# A minibinder on the helical face of a TerB family protein

Let's begin with the surface the binder covers. It belongs to a TerB family tellurite resistance protein from Myxococcota, and it is mostly helical, with a hydrophobic patch flanked by loops and charged side chains.

Here is the target: MGLKLHRQAFVAVASVAWADGRLSNGESVGLLRAARESGIEGQDFEALETAVQAGVKLDDFDPSQLTDWEKAFAYAIAVFVAKLDGVVNPAESESLTALGAVLELPDLKLEAAASSAFDVACLPGGHRPDKYDFDALNTRLKEKLPSLRPGPDE

And here is our starting minibinder, 89 residues long: SREERRERLLKRLREFSEKHREEFLKAIKEADESGDDKKLVKAQRDFLDDAMKLFAEIRKAGDKELFEELKKSAGDLDDLIIEFTERRQ

Modelled complex:
């Protein structure tokens, strides 16, 4: 419930999820649920919803809008979508690699974010996009990337 | 058979744990000596790739004991990486 992510984090995730030209209904519902819980509303939410339904490319993503914490969080969710919610998809894997490059985080921190995504997928029902526990992911990321944690006033 | 699949997964889990512990310790030592973490990044990437493959197979098999062993092995190795990563910020 405590997600506080800029809408561009969800554009990044959507670009990976759409990499093979389709988006499962569970992924669509789960991604938009996380966005709503992050406080994205009104025209911003409607624009995201439209983009997710029509298709999103990495070129639509503006990384300058994200803090390093938000970049790590977005990358972790993208890892889940590409590698953990079913059969590994080469197009999504290639898109995930391209996302990582655009985020410009140190590679070791990207791998810690990926590890956090794996931990949450291991929870009951954690392989399902519509049941993925984003609060648990927030907790794991704080544990594995304490240097990126948002301050108390963020 | 189901029992043959279980035995193959048990063997893979033992090999997974030994292989990646050795690779992590070696990569950490080389990163400490050289200041270059490229081999450590590769070791962590290889570890996660293998872990994710095992996760999918163990989940499909429904074997709770193997699943707990995978979680333990992955967690032990994660602790090494977290400590090292935070030192090098």
């Amino acid at each position: 419930m405590g997600l506080k992510l800029h809408r561009q984090a969800f554009v990044a995730v959507a670009s990976v999820a759409w990499a093979d030209g389709r988006l499962s209904n569970g992924e669509s519902v789960g991604l938009l649920r996380a966005a709503r819980e992050s406080g994205i509303e009104g025209q911003d939410f409607e624009a995201l919803e439209t983009a997710v339904q029509a298709g999103v490319k990495l070129d639509d993503f503006d990384p300058s809008q994200l803090t390093d914490w938000e970049k790590a969080f977005a990358y972790a969710i993208a890892v889940f979508v590409a590698k953990l919610d079913g059969v590994v998809n080469p197009a999504e894997s290639e898109s995930l690699t391209a996302l990582g490059a655009v985020l410009e985080l140190p590679d070791l921190k990207l791998e810690a974010a990926a590890s956090s995504a794996f931990d949450v997928a291991c929870l009951p029902g954690g392989h399902r996009p519509d049941k993925y526990d984003f609060d648990a992911l927030n907790t794991r990321l704080k544990e594995k990337l304490p240097s990126l944690r948002p301050g108390p006033d963020e | 058979s189901r029992e043959e699949r279980r035995e193959r997964l048990l063997k893979r889990l033992r090999e997974f744990s030994e292989k990646h512990r050795e690779e992590f310790l070696k990569a950490i030592k080389e990163a400490d000596e050289s200041g270059d973490d490229k081999k450590l990044v590769k070791a962590q990437r290889d570890f996660l790739d293998d872990a994710m493959k095992l996760f999918a197979e163990i989940r499909k098999a429904g074997d709770k004991e193997l699943f707990e062993e995978l979680k333990k092995s992955a967690g032990d190795l994660d602790d090494l990486i977290i400590e090292f990563t935070e030192r090098r910020q």

Every structure and outcome we discuss is computed, with nothing measured at the bench.

The binder lays its second and third helices across this surface. Its Phe55 and Leu70 meet the target's Phe118, while its Leu40 and Val41 rest against the target's Leu108. Salt bridges link binder Arg45 to target Glu111, and binder Asp78 to target Lys144. Each trial makes substitutions in the best binder so far, which I'll call the baseline.

## Trial 1: Lys71Arg

According to the prediction, the Lys71Arg variant binds better than the baseline. The lysine, on helix 3, has no lasting partner, whereas arginine lies against the target's Cys122. Its longer reach and flat tip may explain the gain. We carry Arg71 forward.

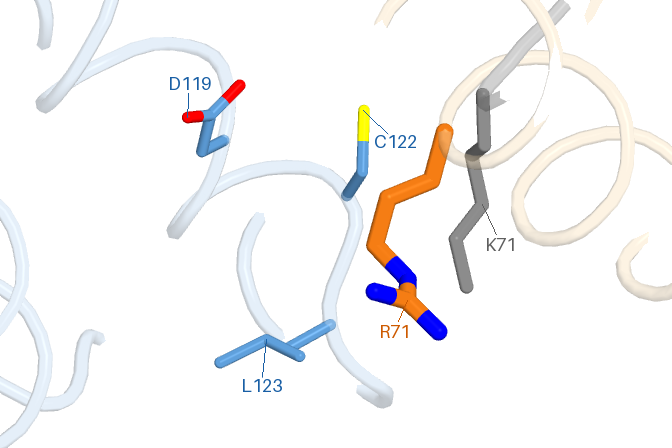
Lys71Arg, with the old side chain in gray, the new one in orange, and target residues Asp119, Cys122 and Leu123 in blue. The close-ups each come from a single predicted structure, whose polar contacts are dashed; a bond that most other predictions lack is treated as absent in the text.

## Trial 2: Glu86Leu

For Glu86Leu, predicted binding is essentially unchanged. Near the end of helix 3, glutamate and leucine both touch the target's Pro146. Elsewhere, binder Asp78 gains a hydrogen bond to target Ser115, to no evident benefit. We keep Glu86.

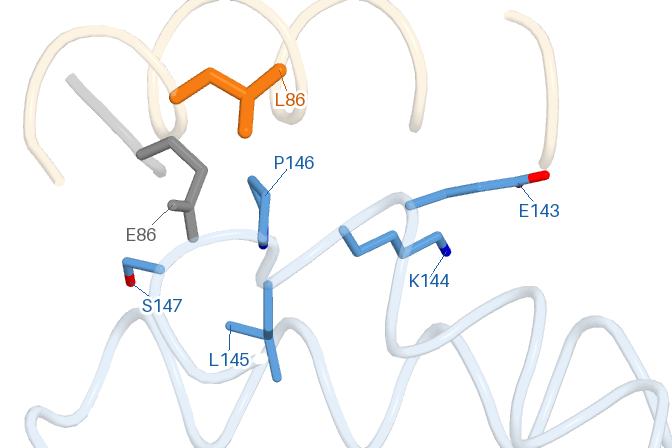
Glu86Leu beside the target stretch from Glu143 to Ser147.

## Trial 3: Asp78His

Here is the call for Asp78His: predicted binding is down. This helix 3 aspartate forms salt bridges with the target's Arg140 and Lys144, although it also lies near the target's negative Asp119. Histidine trades those bridges for hydrogen bonds to target Ser115 and Lys144. The charge pairing seems to be worth more, and Asp78 stays.

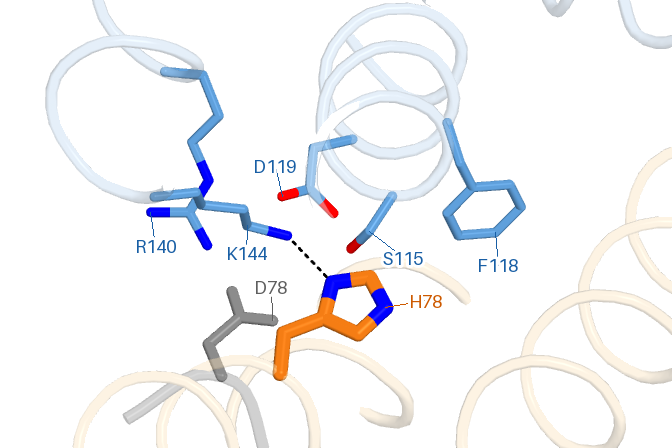
Asp78His among target residues Ser115, Asp119, Arg140 and Lys144.

## Trial 4: Glu86Arg

Applied to the baseline, Glu86Arg is predicted to be neutral for binding. Arginine, too, leans on the target's Pro146. Acidic, hydrophobic and basic side chains now fare alike, which suggests a tolerant position. The baseline stands.

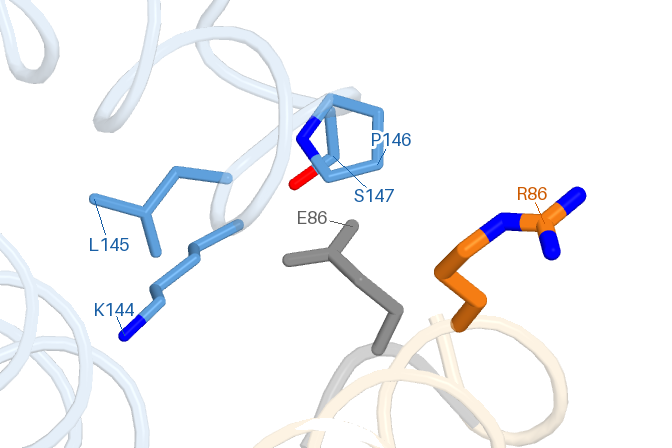
Glu86Arg near target residues Lys144, Pro146 and Ser147.

## Trial 5: Ala51His and Met52Ser

Modelled binding with Ala51His and Met52Ser holds. Both helix 2 positions still touch the target's Phe118, but serine gives up methionine's reach to target Lys83 and Leu84. The binder's Phe55 and Leu70 also lose Phe118, while its Arg71 gains a salt bridge and backbone hydrogen bond with target Asp119. Perhaps gains and losses cancel. Neither substitution is kept.

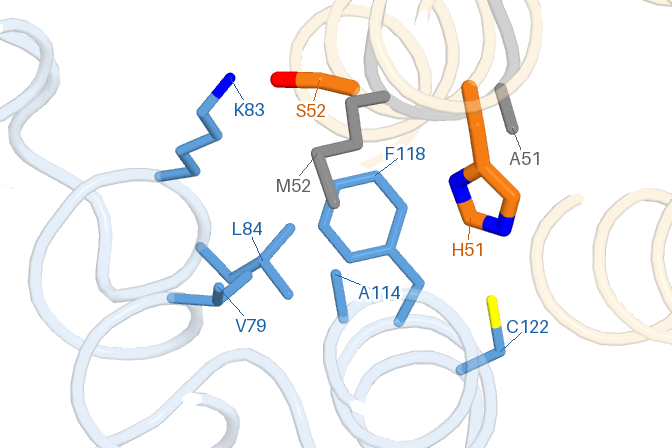
Ala51His and Met52Ser with target residues Lys83, Leu84 and Phe118.

## Trial 6: Phe55Trp and Arg59Leu

The variant with Phe55Trp and Arg59Leu is predicted to bind worse than the baseline. On helix 2, tryptophan keeps phenylalanine's partners and adds a hydrogen bond to the target's Ala121 backbone. Leucine still touches target His127, but loses arginine's hydrogen bonds to the target backbone at Leu84 and Gly86. Either that loss or the bulkier ring could be responsible, and we drop both substitutions.

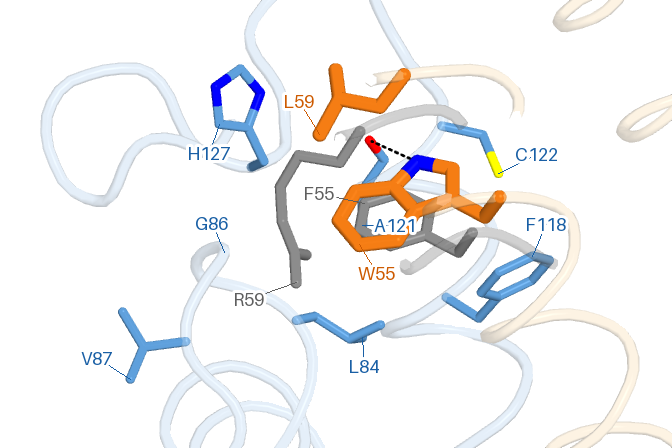
Phe55Trp and Arg59Leu with target residues Leu84, Gly86, Ala121 and His127.

## Trial 7: Leu70Val and Ile82Val

For Leu70Val with Ile82Val, the computed change in binding is a large decrease. Both shorten helix 3 side chains. Val82 still reaches the target's Lys144, but Val70 loses leucine's hold on target Phe118 and Cys122. That points toward position 70, although the pair doesn't isolate it. Neither goes forward.

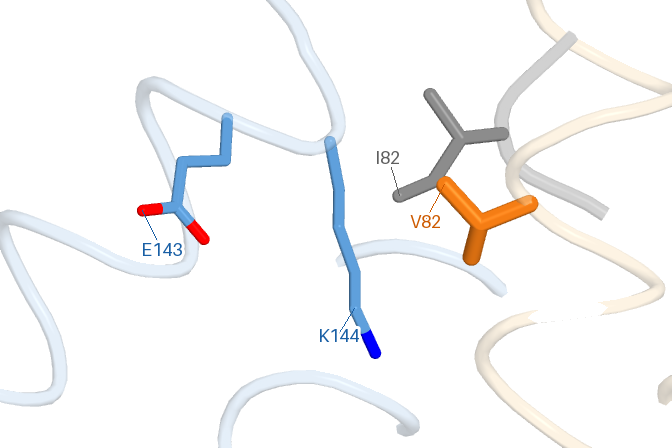
Ile82Val beside target residues Glu143 and Lys144.

## Trial 8: Leu70Phe

The call for Leu70Phe is that predicted binding goes down. The ring touches the target's Phe118 but misses its Cys122. Meanwhile, binder Leu48 loses target Ser115, and binder Phe55 loses target Leu84 and Ala121. I infer a close fit here, with valine perhaps too short and phenylalanine too bulky. Leu70 remains.

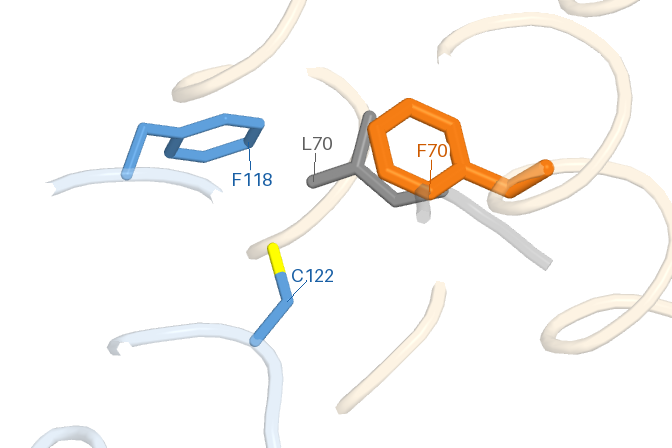
Leu70Phe with target residues Phe118 and Cys122.

## Trial 9: Ala51Gly and Ala56His

Applied to the baseline, Ala51Gly and Ala56His are predicted to favor binding. Glycine only grazes the target's Phe118, where alanine rested. Farther along helix 2, position 56 had no steady partner, and histidine now touches target Leu84 and Val88 and hydrogen-bonds to the target's Lys83 backbone. Binder Gln89 also meets target Ser147. Histidine is a tempting explanation, but the credit belongs to the pair, and both join the baseline.

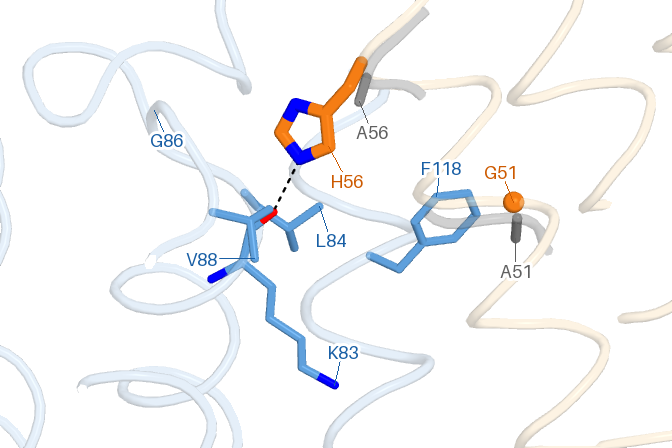
Ala51Gly and Ala56His with target residues Lys83, Leu84, Val88 and Phe118.

## Trial 10: Leu48Lys, Arg71Leu and Ala74Glu

Predicted binding with Leu48Lys, Arg71Leu and Ala74Glu worsens sharply. On helix 2, Lys48 loses the target's Ala114 and brings a charge beside its Phe118. On helix 3, Leu71 keeps target Cys122 but trades target Leu123 for Asp119. Glu74, replacing a barely engaged alanine, bonds with target Ser115 and Lys144, yet sits near that same negative Asp119. Poorly accommodated charges may be the trouble, though we can't separate the effects. We discard all three.

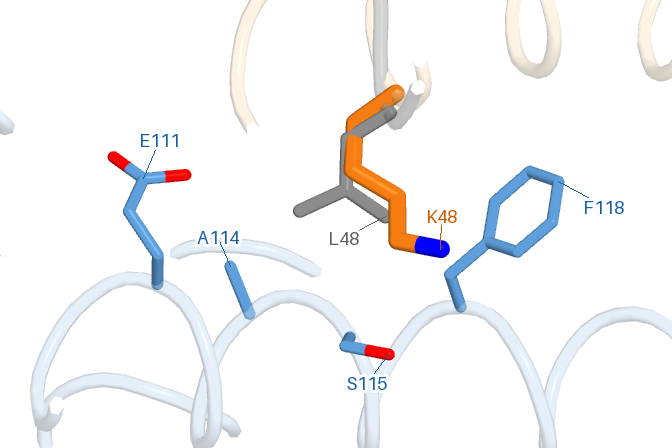
Leu48Lys with target residues Ala114, Ser115 and Phe118.

## Trial 11: Gln44Glu, Leu48Pro and Ile82Leu

According to the prediction, the variant with Gln44Glu, Leu48Pro and Ile82Leu binds far worse. The binder can't be placed reliably, so we have no new contacts to read. Proline may disrupt helix 2 where leucine met the target's Ala114, Ser115 and Phe118, and glutamate may repel glutamine's former partner, target Glu111. The effect at position 82, previously against target Lys144, is unknown. The baseline is unchanged.

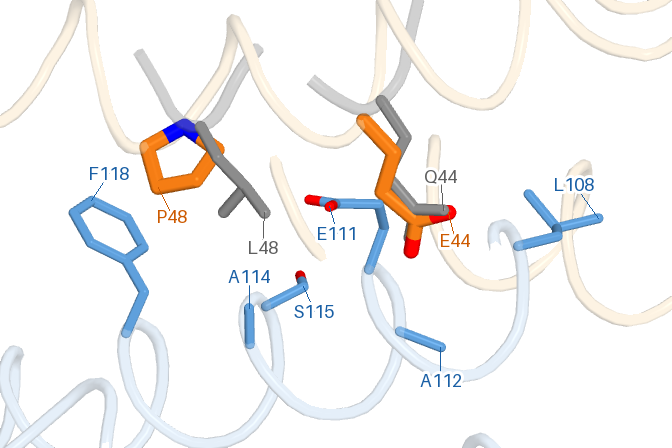
Gln44Glu and Leu48Pro with target residues Glu111, Ala114, Ser115 and Phe118.

## Trial 12: Arg45Leu and Phe67His

For Arg45Leu with Phe67His, the predicted change is a steep fall in binding. Leu45, on helix 2, still touches the target's Glu111 but cannot make arginine's salt bridges to it and to target Asp107. Position 67, on helix 3, shifts from target His127 to Cys122, and the binder's tail leaves target Pro146 and Ser147. Lost charge pairing is a plausible contributor. We keep neither substitution.

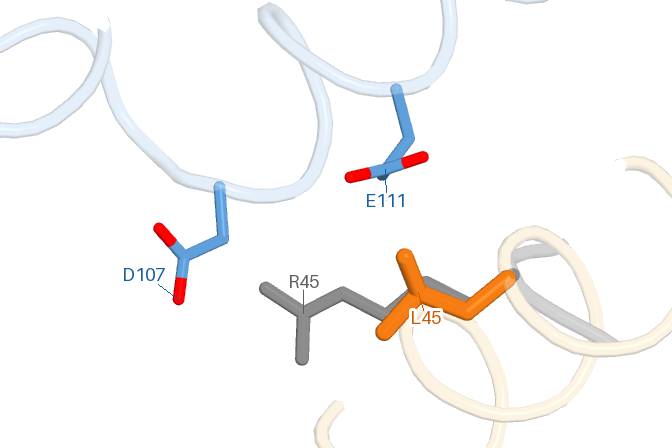
Arg45Leu with target residues Asp107 and Glu111.

## Trial 13: Gln44Arg and Arg59Gly

Here is the call for Gln44Arg with Arg59Gly: computed binding is far down. Arg44 retains the target's Glu111, adds its Ala112 and hydrogen-bonds to its Leu108 backbone. Gly59, however, loses target His127, and binder His56 slips off target Leu84. Glycine may also loosen helix 2, though either substitution could be at fault. Notice that new contacts alone guarantee nothing. Both are set aside.

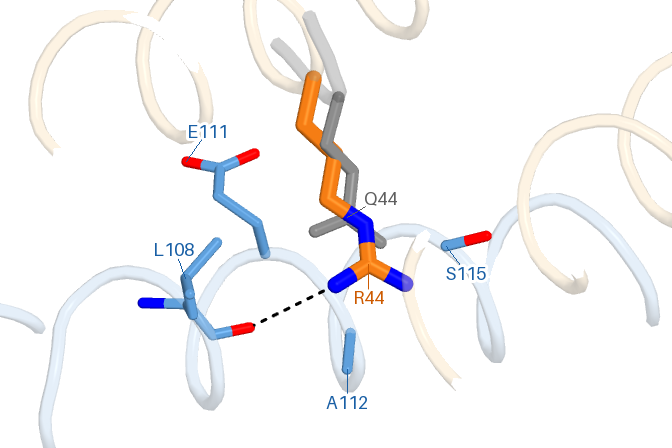
Gln44Arg with target residues Leu108, Glu111 and Ala112.

## Trial 14: Met52Asp and Arg71Val

Applied to the baseline, Met52Asp and Arg71Val strongly disfavor predicted binding. No trustworthy arrangement of the complex emerges, so we reason from the old contacts. Methionine lay against the target's Lys83, Leu84 and Phe118, a largely greasy setting where aspartate might pay dearly to shed water. Valine may also fall short of arginine's partners, target Cys122 and Leu123. Met52 and Arg71 stay.

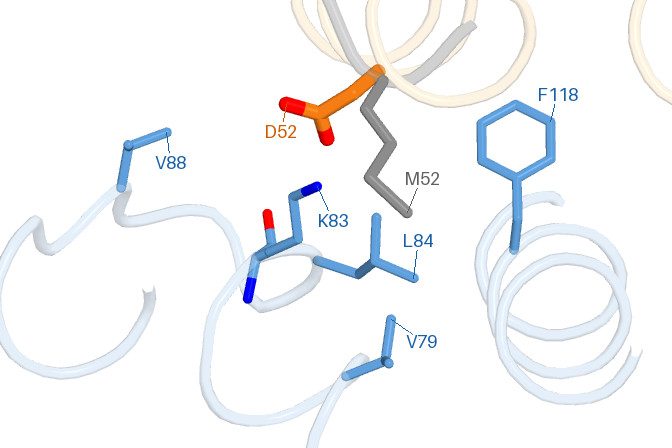
Met52Asp with target residues Lys83, Leu84 and Phe118.

## Trial 15: Leu48Gly

Modelled binding with Leu48Gly worsens greatly. Leucine covered the target's Ala114, Ser115 and Phe118, and glycine holds none of them. Binder His56 also loses target Leu84. This lone substitution shows that position 48 matters, probably for both packing and helix stability, which fits the lysine and proline variants too. We retain Leu48.

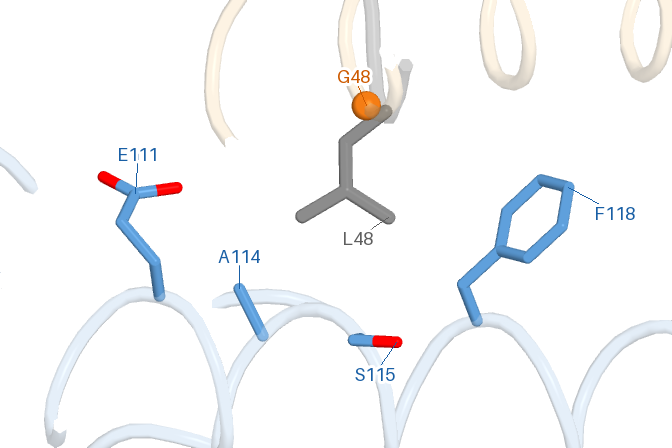
Leu48Gly with target residues Ala114, Ser115 and Phe118.

## Trial 16: Phe55Tyr, Phe67Leu and Thr85Glu

The variant with Phe55Tyr, Phe67Leu and Thr85Glu is predicted to bind better than the baseline. Tyr55 hydrogen-bonds to the target's Leu84 backbone and picks up its Phe118 and Cys122, while leaving its His127. Leu67 moves from target His127 to Cys122. Glu85 settles against target Leu108, whereas threonine only brushed target Lys144.

Binder Arg59 also gains hydrogen bonds to target His127 and the target backbone at Ala121 and Leu123, although the binder's His56 and Leu70 lose some packing. We can't assign credit from this trial alone, and all three substitutions go forward.

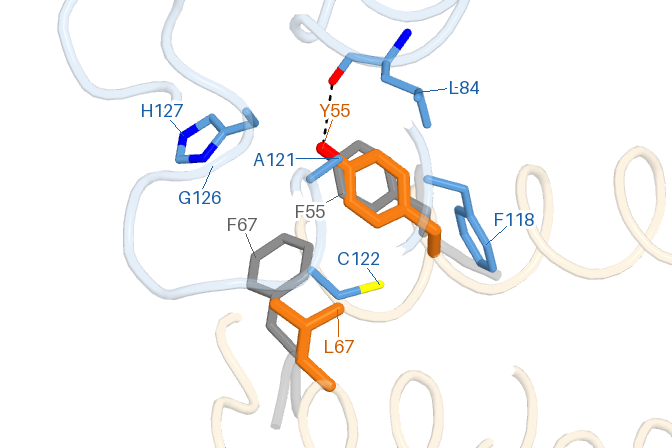
Phe55Tyr and Phe67Leu with target residues Leu84, Phe118, Cys122 and His127.

## Trial 17: Tyr55Phe

For Tyr55Phe, there is no appreciable change in predicted binding. Removing the hydroxyl removes the hydrogen bond to target Leu84, but the ring keeps its packing and adds target His127. Binder Arg59 loses its bonds to the target backbone. These bonds therefore look dispensable, and the previous gain more likely involves Leu67, Glu85 or both. The baseline keeps Tyr55.

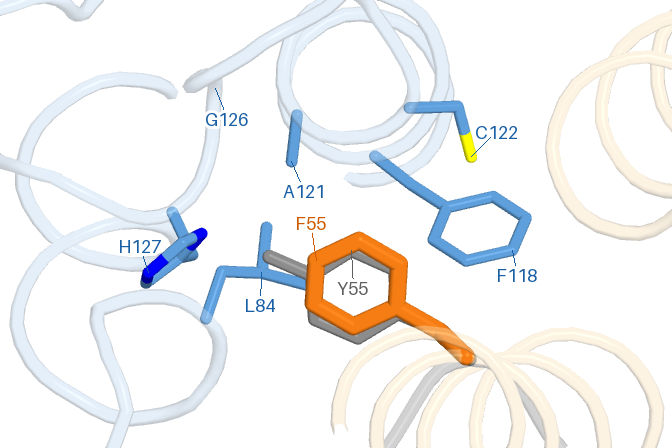
Tyr55Phe with target residues Leu84, Phe118, Ala121, Cys122 and His127.

## What this target asks of a binder

The best design is the one from trial 16, carrying Ala51Gly, Phe55Tyr, Ala56His, Phe67Leu, Lys71Arg and Thr85Glu. It is predicted to bind far better than the start, and its interface is modelled with confidence.

Here is its sequence: SREERRERLLKRLREFSEKHREEFLKAIKEADESGDDKKLVKAQRDFLDDGMKLYHEIRKAGDKELLEELRKSAGDLDDLIIEFEERRQ

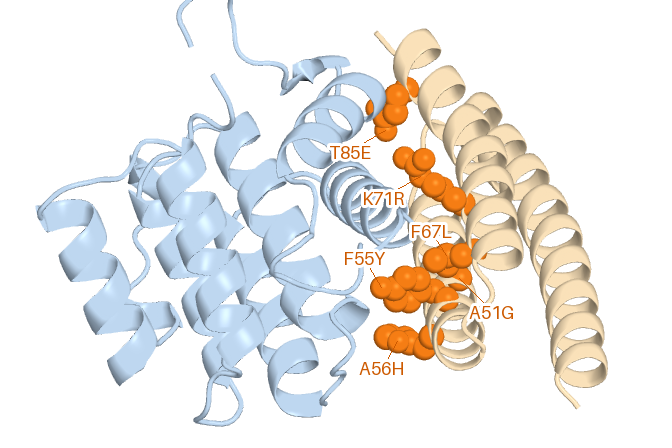
The final complex, with the target in pale blue, the binder in pale orange, and side chains that differ from the start as orange spheres.

The predictions favor a hydrophobic center around the target's Phe118: leucines at binder positions 48 and 70, and tyrosine or phenylalanine at 55. Methionine suits position 52, although serine is tolerated alongside His51.

Around that center, they favor complementary charges, with binder Arg45 facing target Asp107 and Glu111, and binder Asp78 facing target Lys144. Arginine at binder position 71 helps on its own. Support for the binder's Arg45, Arg59, Gly51, His56, Leu67 and Glu85 comes only from combined substitutions, while position 86 accepts varied chemistry.

Finally, the predictions argue against resizing the central leucines, putting charges into the hydrophobic center, placing glycine or proline at position 48, and giving up the flanking salt bridges.